Q: What is the target?

A: A SnoaL-like domain-containing protein from Actinomycetes, possibly just one domain of it. The binder is a nanobody. All structures and binding effects here come from prediction, not measurement.

Q: The target sequence is: MVLREYMARMDGQDPDKALELLEPDFGFLIALPSGQRSGASRADFADYIAGRAAVDRTHEITRYAVDGDVETAYGFVVEKGAAVGAFLSAVRVSPAGLMARYQSFFTTDFDLVDRP

The starting nanobody is: QVQLVESGGGSVQAGGSLRLSCAASGNTSSILALGWFRQAPGKEREGVAALLAFDGFIYYADSVKGRFTVSLDNAKNTVYLQMNSLKPEDTALYYCAARTAKDNFDPLDPSEYNYWGQGTQVTVSA

A model of the two together, with the target as the first chain:
């Protein structure tokens, strides 16, 4: 389940390890209350990682589903031991088992399920 | 309501360094971006750097890339601007600003920000 591994690497000490899970032409959109981030390559995603300040946040997945070559996850972002918002993420997986397309949405003012 | 207080301005010689601080208070959980802006006499206010909430992404103006660095102290609700290799053209009144409105925006556009500090003067002599 590549989406779970991706989140674990992004939450880890070296988020650059998440790049190993991406196709070279990886396309992505990350929608945050502070605006969208998007790109059309693994190199674009490497630039995204490099431009971030260090943040102490983790993804706590509460729902996970796989439907063919698409994986989806819902859960909460935890900071300082408290959920600060909810995420809904989906990935299309390539025949090589790599992430080909990725969408993620984050909000602070709506919860689909009760917080853990 | 968000309140922003800048500090750390002063006078230095060219090639010197300063660190500006922006302390945020009030409804800080509503902040979606914190930006540093500057205004030289007779010029329009311009974007210097911006830190986006949630993912911590940082934008820099081309004129300061590699010389200025933004950092965050979450425990103090304080954003810093470390300014190295200062030049006379960096002389300006520096402002901290916050954006609370959702939507896509240009992080370095001052018109996108709805809360402002009073400013701190930076003077760089030749």
């Amino acid at each position: 389940m590549v989406l779970r591994e991706y989140m674990a690497r992004m939450d880890g000490q070296d988020p650059d390890k998440a790049l190993e899970l991406l196709e070279p032409d990886f396309g992505f959109l990350i929608a945050l209350p502070s605006g969208q981030r998007s790109g059309a390559s693994r190199a674009d995603f490497a630039d995204y990682i490099a431009g971030r300040a260090a943040v102490d946040r983790t993804h706590e997945i509460t729902r996970y589903a796989v439907d063919g070559d698409v994986e989806t996850a819902y859960g909460f972002v935890v900071e300082k031991g408290a959920a600060v918002g909810a995420f809904l993420s989906a990935v299309r997986v390539s025949p090589a088992g790599l992430m080909a397309r990725y969408q993620s949405f984050f909000t602070t003012d709506f919860d689909l399920v009760d917080r853990p | 309501q968000v309140q922003l207080v800048e500090s750390g301005g002063g006078s230095v010689q060219a090639g010197g360094s300063l660190r500006l601080s922006c302390a945020a208070s009030g409804n800080t959980s509503s902040i979606l971006a914190l930006g540093w802006f500057r205004q030289a006499p007779g010029k329009e206010r311009e974007g210097v750097a911006a830190l986006l909430a949630f993912d911590g992404f940082i934008y820099y103006a081309d004129s300061v890339k590699g010389r200025f660095t933004v950092s965050l102290d979450n425990a103090k609700n304080t954003v810093y601007l470390q300014m190295n290799s200062l030049k006379p053209e960096d002389t300006a009144l520096y402002y901290c600003a916050a954006r609370t409105a959702k939507d896509n925006f240009d992080p370095l556009d001052p018109s996108e920000y709805n809360y402002w500090g009073q400013g701190t003067q930076v003077t760089v002599s030749a």

Where is the site?

A: Numbering each chain sequentially, without an antibody scheme, it includes target Leu32 to Ser34, Arg37, a helix bearing Tyr48 and Gly51, the following loop through Arg57, and Glu79, Phe106 and Thr108. The starting nanobody is the first working design.

Q: Evaluate the effect of Phe57Ser with Lys102Asn on affinity.

A: Predicted affinity falls sharply, and no reliable pose emerges. The binder loses the CDR2 ring that lies against target Tyr48 and Gly51, and the CDR3 charge that pairs with target Asp109. Either loss could be responsible.

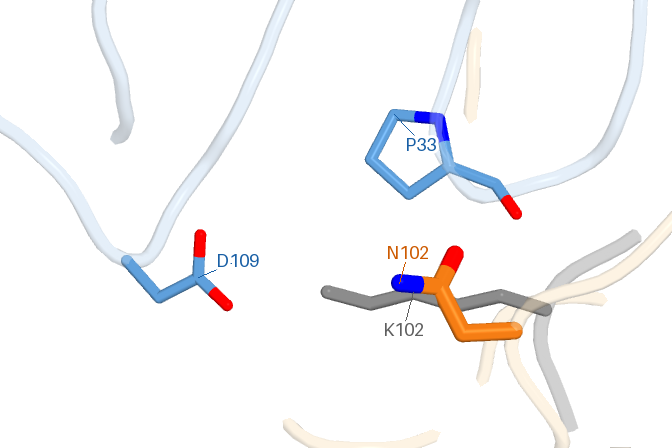
Lys102Asn laid onto the earlier pose near target Pro33 and Asp109, with the old side chain gray, the new one orange and target residues blue. Throughout, dashed lines are the polar contacts of just the one model drawn; the text counts only contacts that most of the models share.

Q: Does binding survive Phe54Thr with Lys102Asn intact?

A: No, it is predicted to weaken greatly, with no dependable pose. Binder Phe54, in CDR2, packs against target Pro33, Phe106 and Thr108. Threonine is probably too small to cover that patch, though the salt bridge goes too.

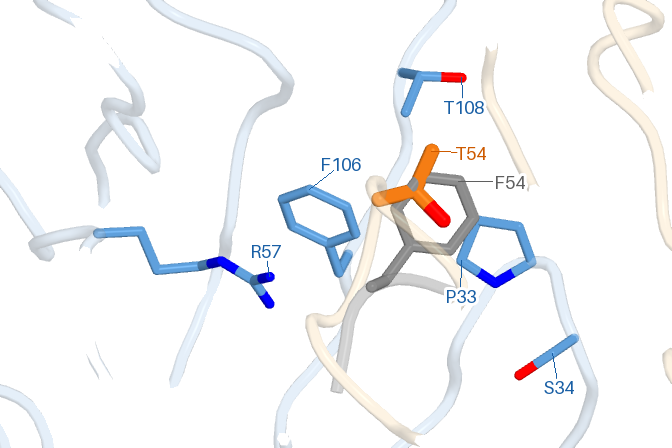
Phe54Thr near target Pro33, Phe106 and Thr108.

Q: With Phe54Thr and Asn104Gly, does the binder become less sticky?

A: Yes, far less in the model, which cannot place it confidently. Binder Lys102 stays this time, making the missing ring a suspect, but glycine also removes a CDR3 side chain that hydrogen-bonds to the backbone of target Gln36.

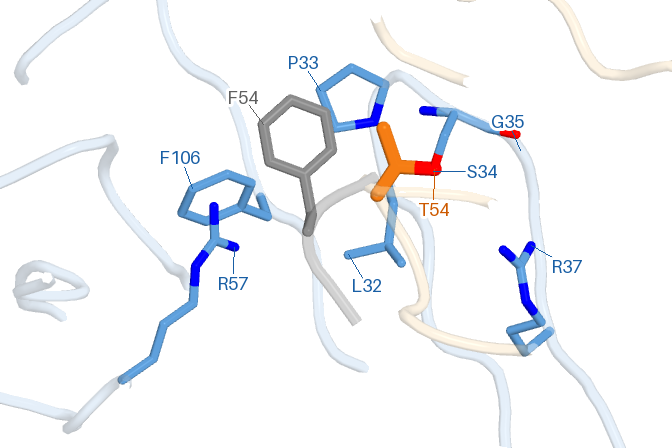
Phe54Thr laid onto the earlier pose near target Pro33 and Phe106.

Q: Tell me if Leu32Asn with Phe54Val compromises binding.

A: Yes, predicted binding is severely compromised and the pose is uncertain. Binder Leu32, in CDR1, rests on target Pro33 and Ser34. Making it polar while shrinking binder Phe54 plausibly strips nonpolar cover from that loop.

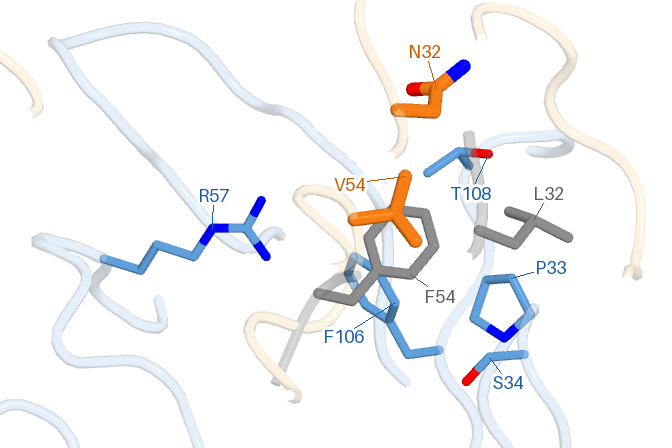
Phe54Val and Leu32Asn near target Pro33, Ser34 and Phe106.

Q: Is Leu32Thr with Leu51Glu predicted to strengthen or weaken binding?

A: To weaken it greatly, leaving no convincing pose. Threonine offers the target's Pro33 loop less surface. Binder Leu51, in CDR2, only grazes target Ala53, so a charge there might instead disturb the nanobody's own packing.

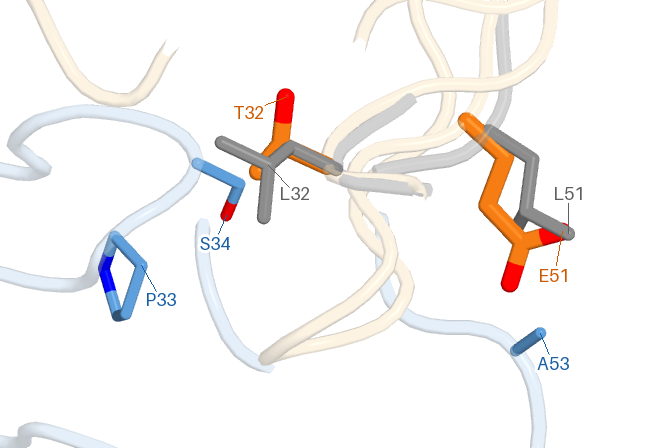
Leu32Thr and Leu51Glu laid onto the earlier pose near target Pro33, Ser34 and Ala53.

Q: How do Leu51Thr and Phe54Ala affect affinity?

A: Computed affinity drops steeply, without a trustworthy pose. Binder Leu51 has little contact to lose, whereas alanine leaves only a methyl where a ring meets target Pro33 and Phe106. That seems the likelier cause. The starting nanobody remains the working design.

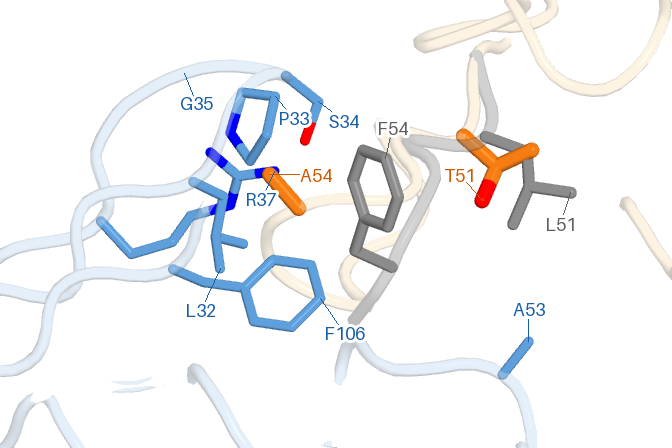
Phe54Ala and Leu51Thr near target Pro33, Ala53 and Phe106.

Q: Does binding survive Leu32Tyr with Leu52Asp intact?

A: Yes, and it is predicted to improve greatly. In CDR2, binder Leu52 merely packs against target Arg37; aspartate forms a salt bridge with it and hydrogen-bonds to target Ser34. The pose shifts, and binder Tyr32 meets target Thr108 instead of Pro33 and Ser34. Pairing the arginine's charge plausibly helps, though neither substitution is isolated. Both enter the working design.

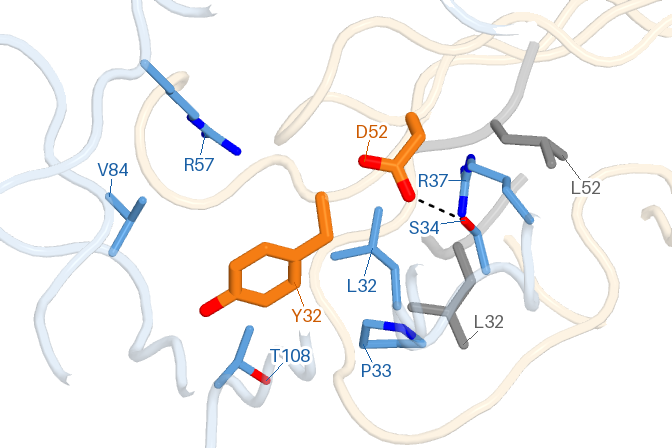
Leu52Asp and Leu32Tyr near target Ser34, Arg37 and Thr108.

Q: With Asp52Glu and Gly56Tyr, does the binder become less sticky?

A: No, it is modelled as stickier. Binder Tyr56, in CDR2, keeps glycine's backbone hydrogen bond to target Ala53, adds packing on target Val55, Arg57 and Glu79, and hydrogen-bonds to that glutamate. The pose moves again: binder Tyr32 leaves target Thr108, and binder Glu52 only brushes target Ser34 and Arg37. The new ring's contacts may outweigh the lost salt bridge. Both substitutions are carried forward.

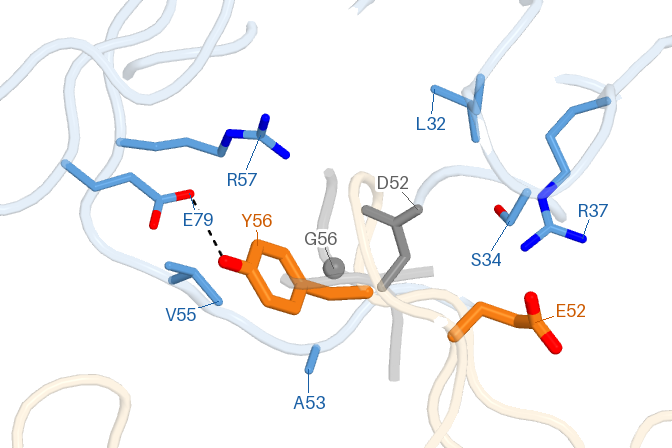
Gly56Tyr and Asp52Glu near target Arg37, Val55, Arg57 and Glu79.

Q: Tell me if Tyr56Phe with Tyr59Asn compromises binding.

A: Yes, heavily, by prediction. Binder Phe56 still lies on target Val55 and Arg57 but, lacking the hydroxyl, loses target Glu79. Further along CDR2, the shorter Asn59 gives up tyrosine's hydrogen bond to target Arg37, and the pose shifts. Either hydroxyl, or both, may matter.

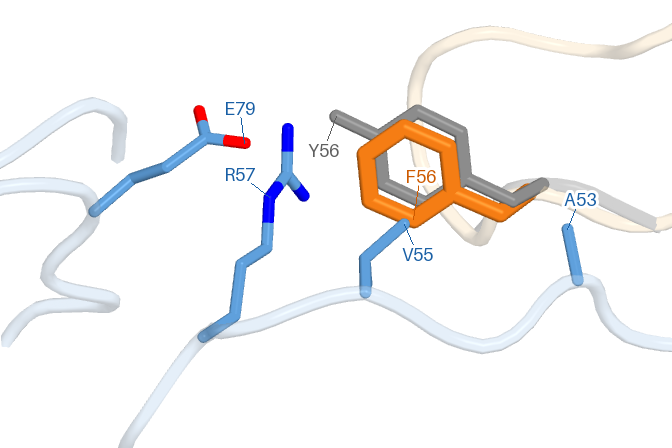
Tyr56Phe near target Val55, Arg57 and Glu79.

Q: Is Asp55Asn with Tyr59Leu predicted to strengthen or weaken binding?

A: To weaken it greatly. Binder Asp55, in CDR2, forms a salt bridge with target Arg37 and a hydrogen bond with target Tyr48. Neutral asparagine loses both, though it still touches target Leu32 and keeps a backbone hydrogen bond with target Arg52. Binder Leu59 scarcely reaches the arginine at 37, so that target residue loses two polar partners, a likely explanation.

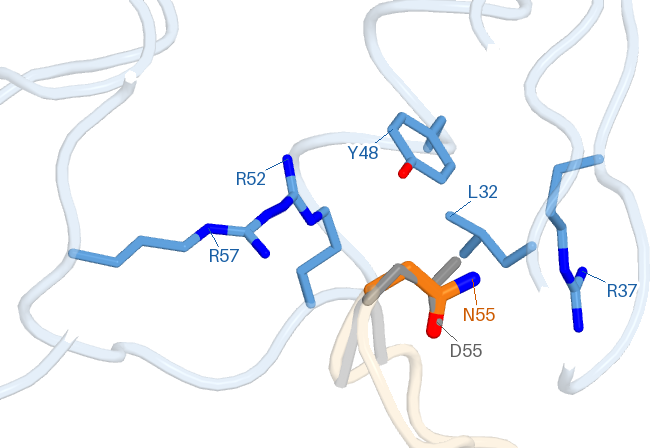
Asp55Asn near target Leu32, Arg37 and Tyr48.

Q: Evaluate the effect of Asp55Trp with Tyr56Asp.

A: Predicted affinity plunges, and no pose is credible. Tryptophan puts a bulky, neutral ring where a small acid pairs with target Arg37. Aspartate removes the neighboring ring and may repel target Glu79.

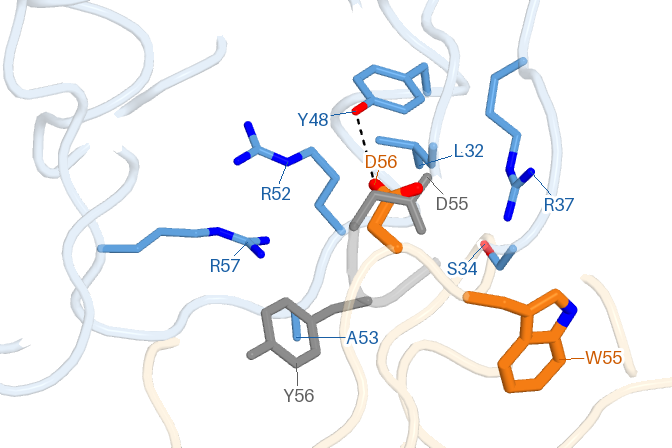
Tyr56Asp and Asp55Trp near target Arg37, Tyr48 and Arg57.

Q: Does binding survive Phe54Met with Asp55Trp intact?

A: No, it is computed to weaken drastically, with the placement unresolved. Keeping binder Tyr56 does not rescue the tryptophan design, although flexible methionine may also be a poor replacement for a flat ring against target Pro33 and Phe106.

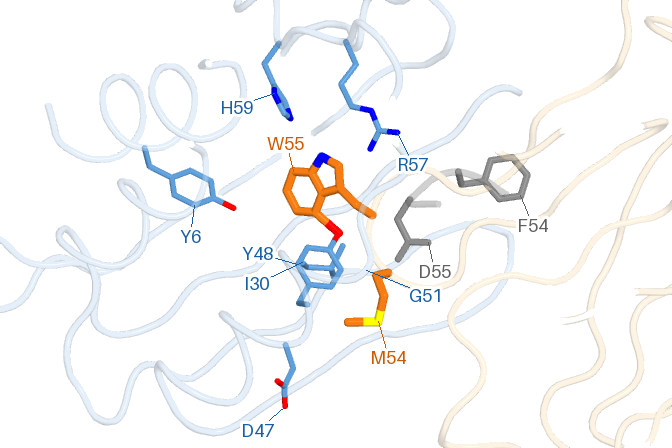
Asp55Trp and Phe54Met near target Tyr48, Gly51 and Arg57.

Q: With Phe54Leu and Asp55Gln, does the binder become less sticky?

A: Yes, much less in the prediction, which settles on no firm pose. Leucine stays hydrophobic and glutamine polar, yet the ring facing target Phe106 and the charge facing target Arg37 both go. General resemblance seems insufficient for this pair.

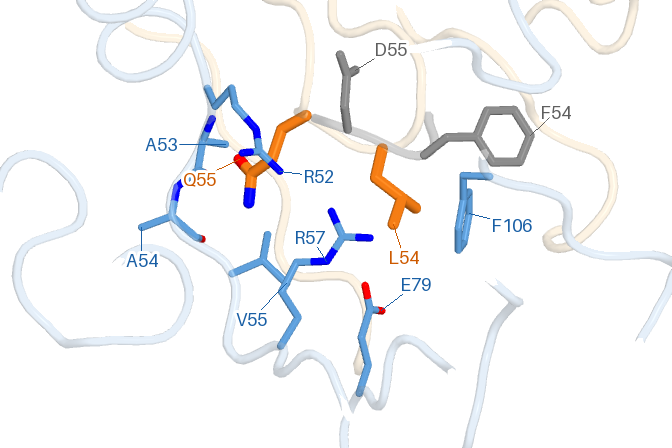
Asp55Gln and Phe54Leu laid onto the earlier pose near target Arg52, Arg57 and Phe106.

Q: Tell me if Phe54Thr with Phe57Ile compromises binding.

A: Yes, predicted binding suffers badly, and the docking is unreliable. Binder Phe57 now lies across target Arg37, Tyr48 and Gly51. Branched isoleucine may fit that surface poorly, but the simultaneous loss of binder Phe54 obscures its share.

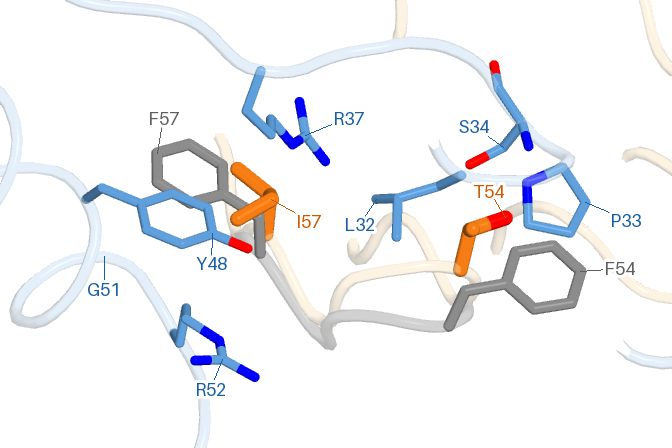
Phe54Thr and Phe57Ile laid onto the earlier pose near target Pro33, Arg37, Tyr48 and Gly51.

Q: Is Leu51Asn with Asp55Tyr predicted to strengthen or weaken binding?

A: To weaken it greatly, with no well-defined pose. Binder Leu51 hardly meets the target, so suspicion falls on position 55: tyrosine can hydrogen-bond but cannot replace the charge paired with target Arg37.

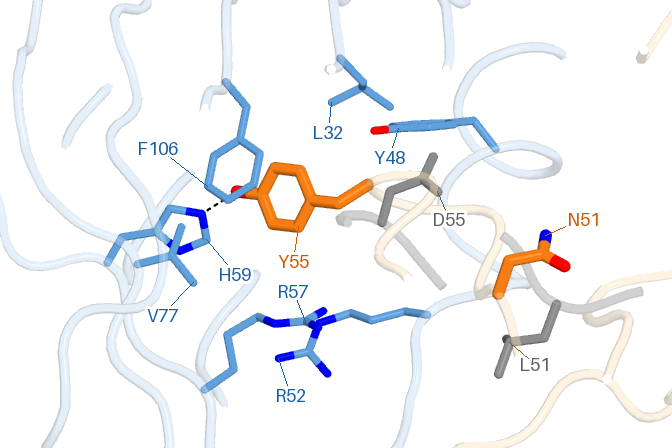
Asp55Tyr and Leu51Asn near target Leu32, Tyr48 and Arg52.

Q: What do Tyr32Thr and Phe54Val do to affinity?

A: Predicted affinity decreases, though a pose persists. Neither residue at binder position 32 makes steady contact here. Binder Val54 retains target Leu32, Phe106 and the backbone hydrogen bond with Arg57, but loses target Pro33, Ser34 and Thr108. That smaller footprint probably explains the decline. The working design stays unchanged.

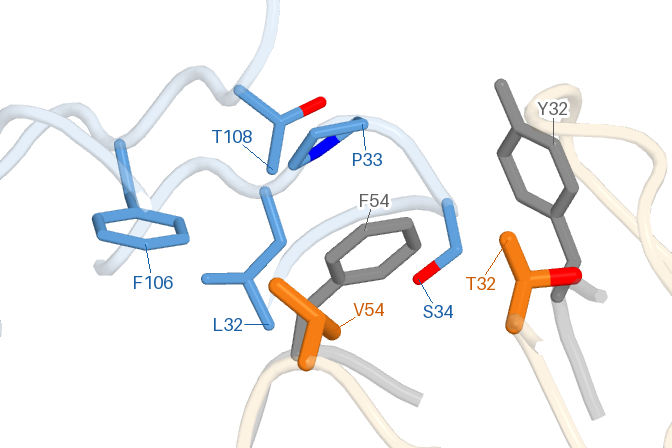
Phe54Val and Tyr32Thr near target Leu32, Pro33, Phe106 and Thr108.

Q: Does binding survive Asn104Asp with Phe105Ser intact?

A: Yes, and the prediction improves. Neither CDR3 position touches the target steadily before or after, so contacts do not explain the gain. Both substitutions join the working design.

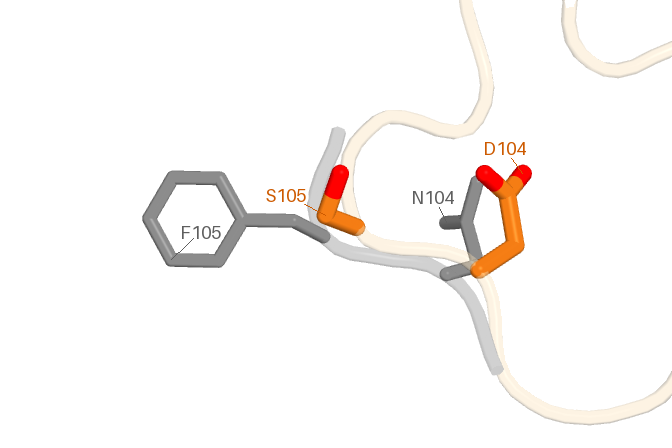
Asn104Asp and Phe105Ser, with no target residue close enough to be drawn.

Q: With Glu52Thr and Asp103Lys, does the binder become less sticky?

A: Yes, it is expected to be less sticky. Binder Thr52 gains a hydrogen bond to target Arg37, and Lys103, in CDR3, grazes target Ser34 where aspartate had no steady contact. These additions do not explain a decline; losing two negative charges while facing an arginine-bearing site might. Neither substitution is kept.

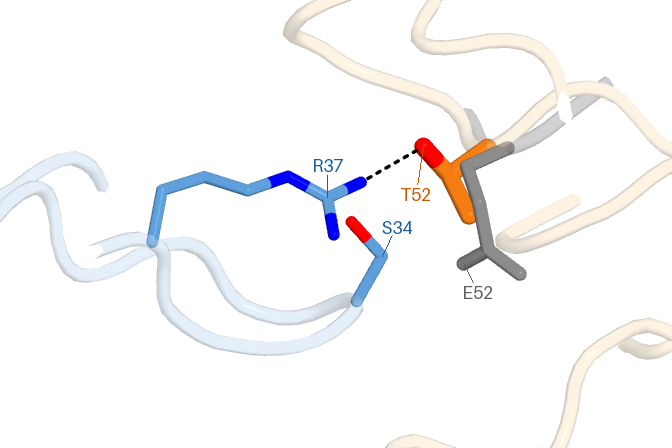
Glu52Thr near target Ser34 and Arg37.

Q: Which design is best overall?

A: The one carrying Leu32Tyr, Leu52Glu, Gly56Tyr, Asn104Asp and Phe105Ser, predicted to bind far better than the start. In its confidently modelled interface, binder Tyr32 rests on target Pro33 and Ser34, while framework Leu72 meets target Val55 and framework Asn74 meets target Glu79 and Lys80.

Its sequence is: QVQLVESGGGSVQAGGSLRLSCAASGNTSSIYALGWFRQAPGKEREGVAALEAFDYFIYYADSVKGRFTVSLDNAKNTVYLQMNSLKPEDTALYYCAARTAKDDSDPLDPSEYNYWGQGTQVTVSA

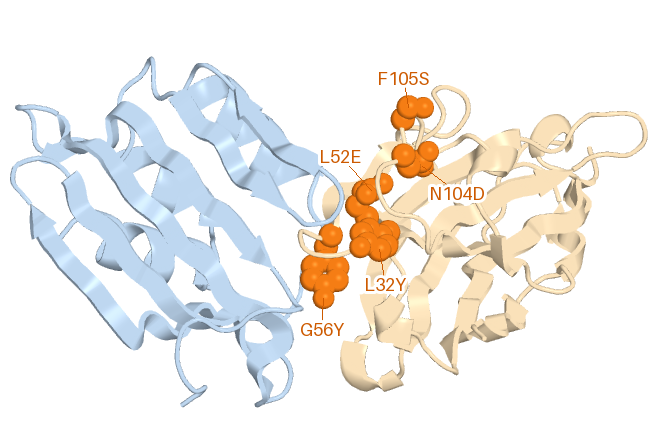
The whole final complex, with the target pale blue, the binder pale orange and side chains that differ from the start as orange spheres.

Q: What does this target want from a binder?

A: The predictions favor an interface carried by CDR2. Binder Phe54 supplies a ring for target Pro33, Phe106 and Thr108, and Asp55 a small acid for target Arg37 and Tyr48. Binder Tyr56 covers target Val55 and Arg57 and offers a hydroxyl to Glu79. Binder Phe57 lies against the target helix, Ile58 hydrogen-bonds backbone to backbone with target Gly51, and Tyr59 gives target Arg37 another polar partner. An acid at binder position 52 and tyrosine at 32 accompany the better designs.

The predictions disfavor replacing the binder's rings at 54 and 57, neutralizing or enlarging 55, removing the hydroxyls at 56 and 59, and making 51 polar. Because substitutions come in pairs, each single-position preference remains an inference.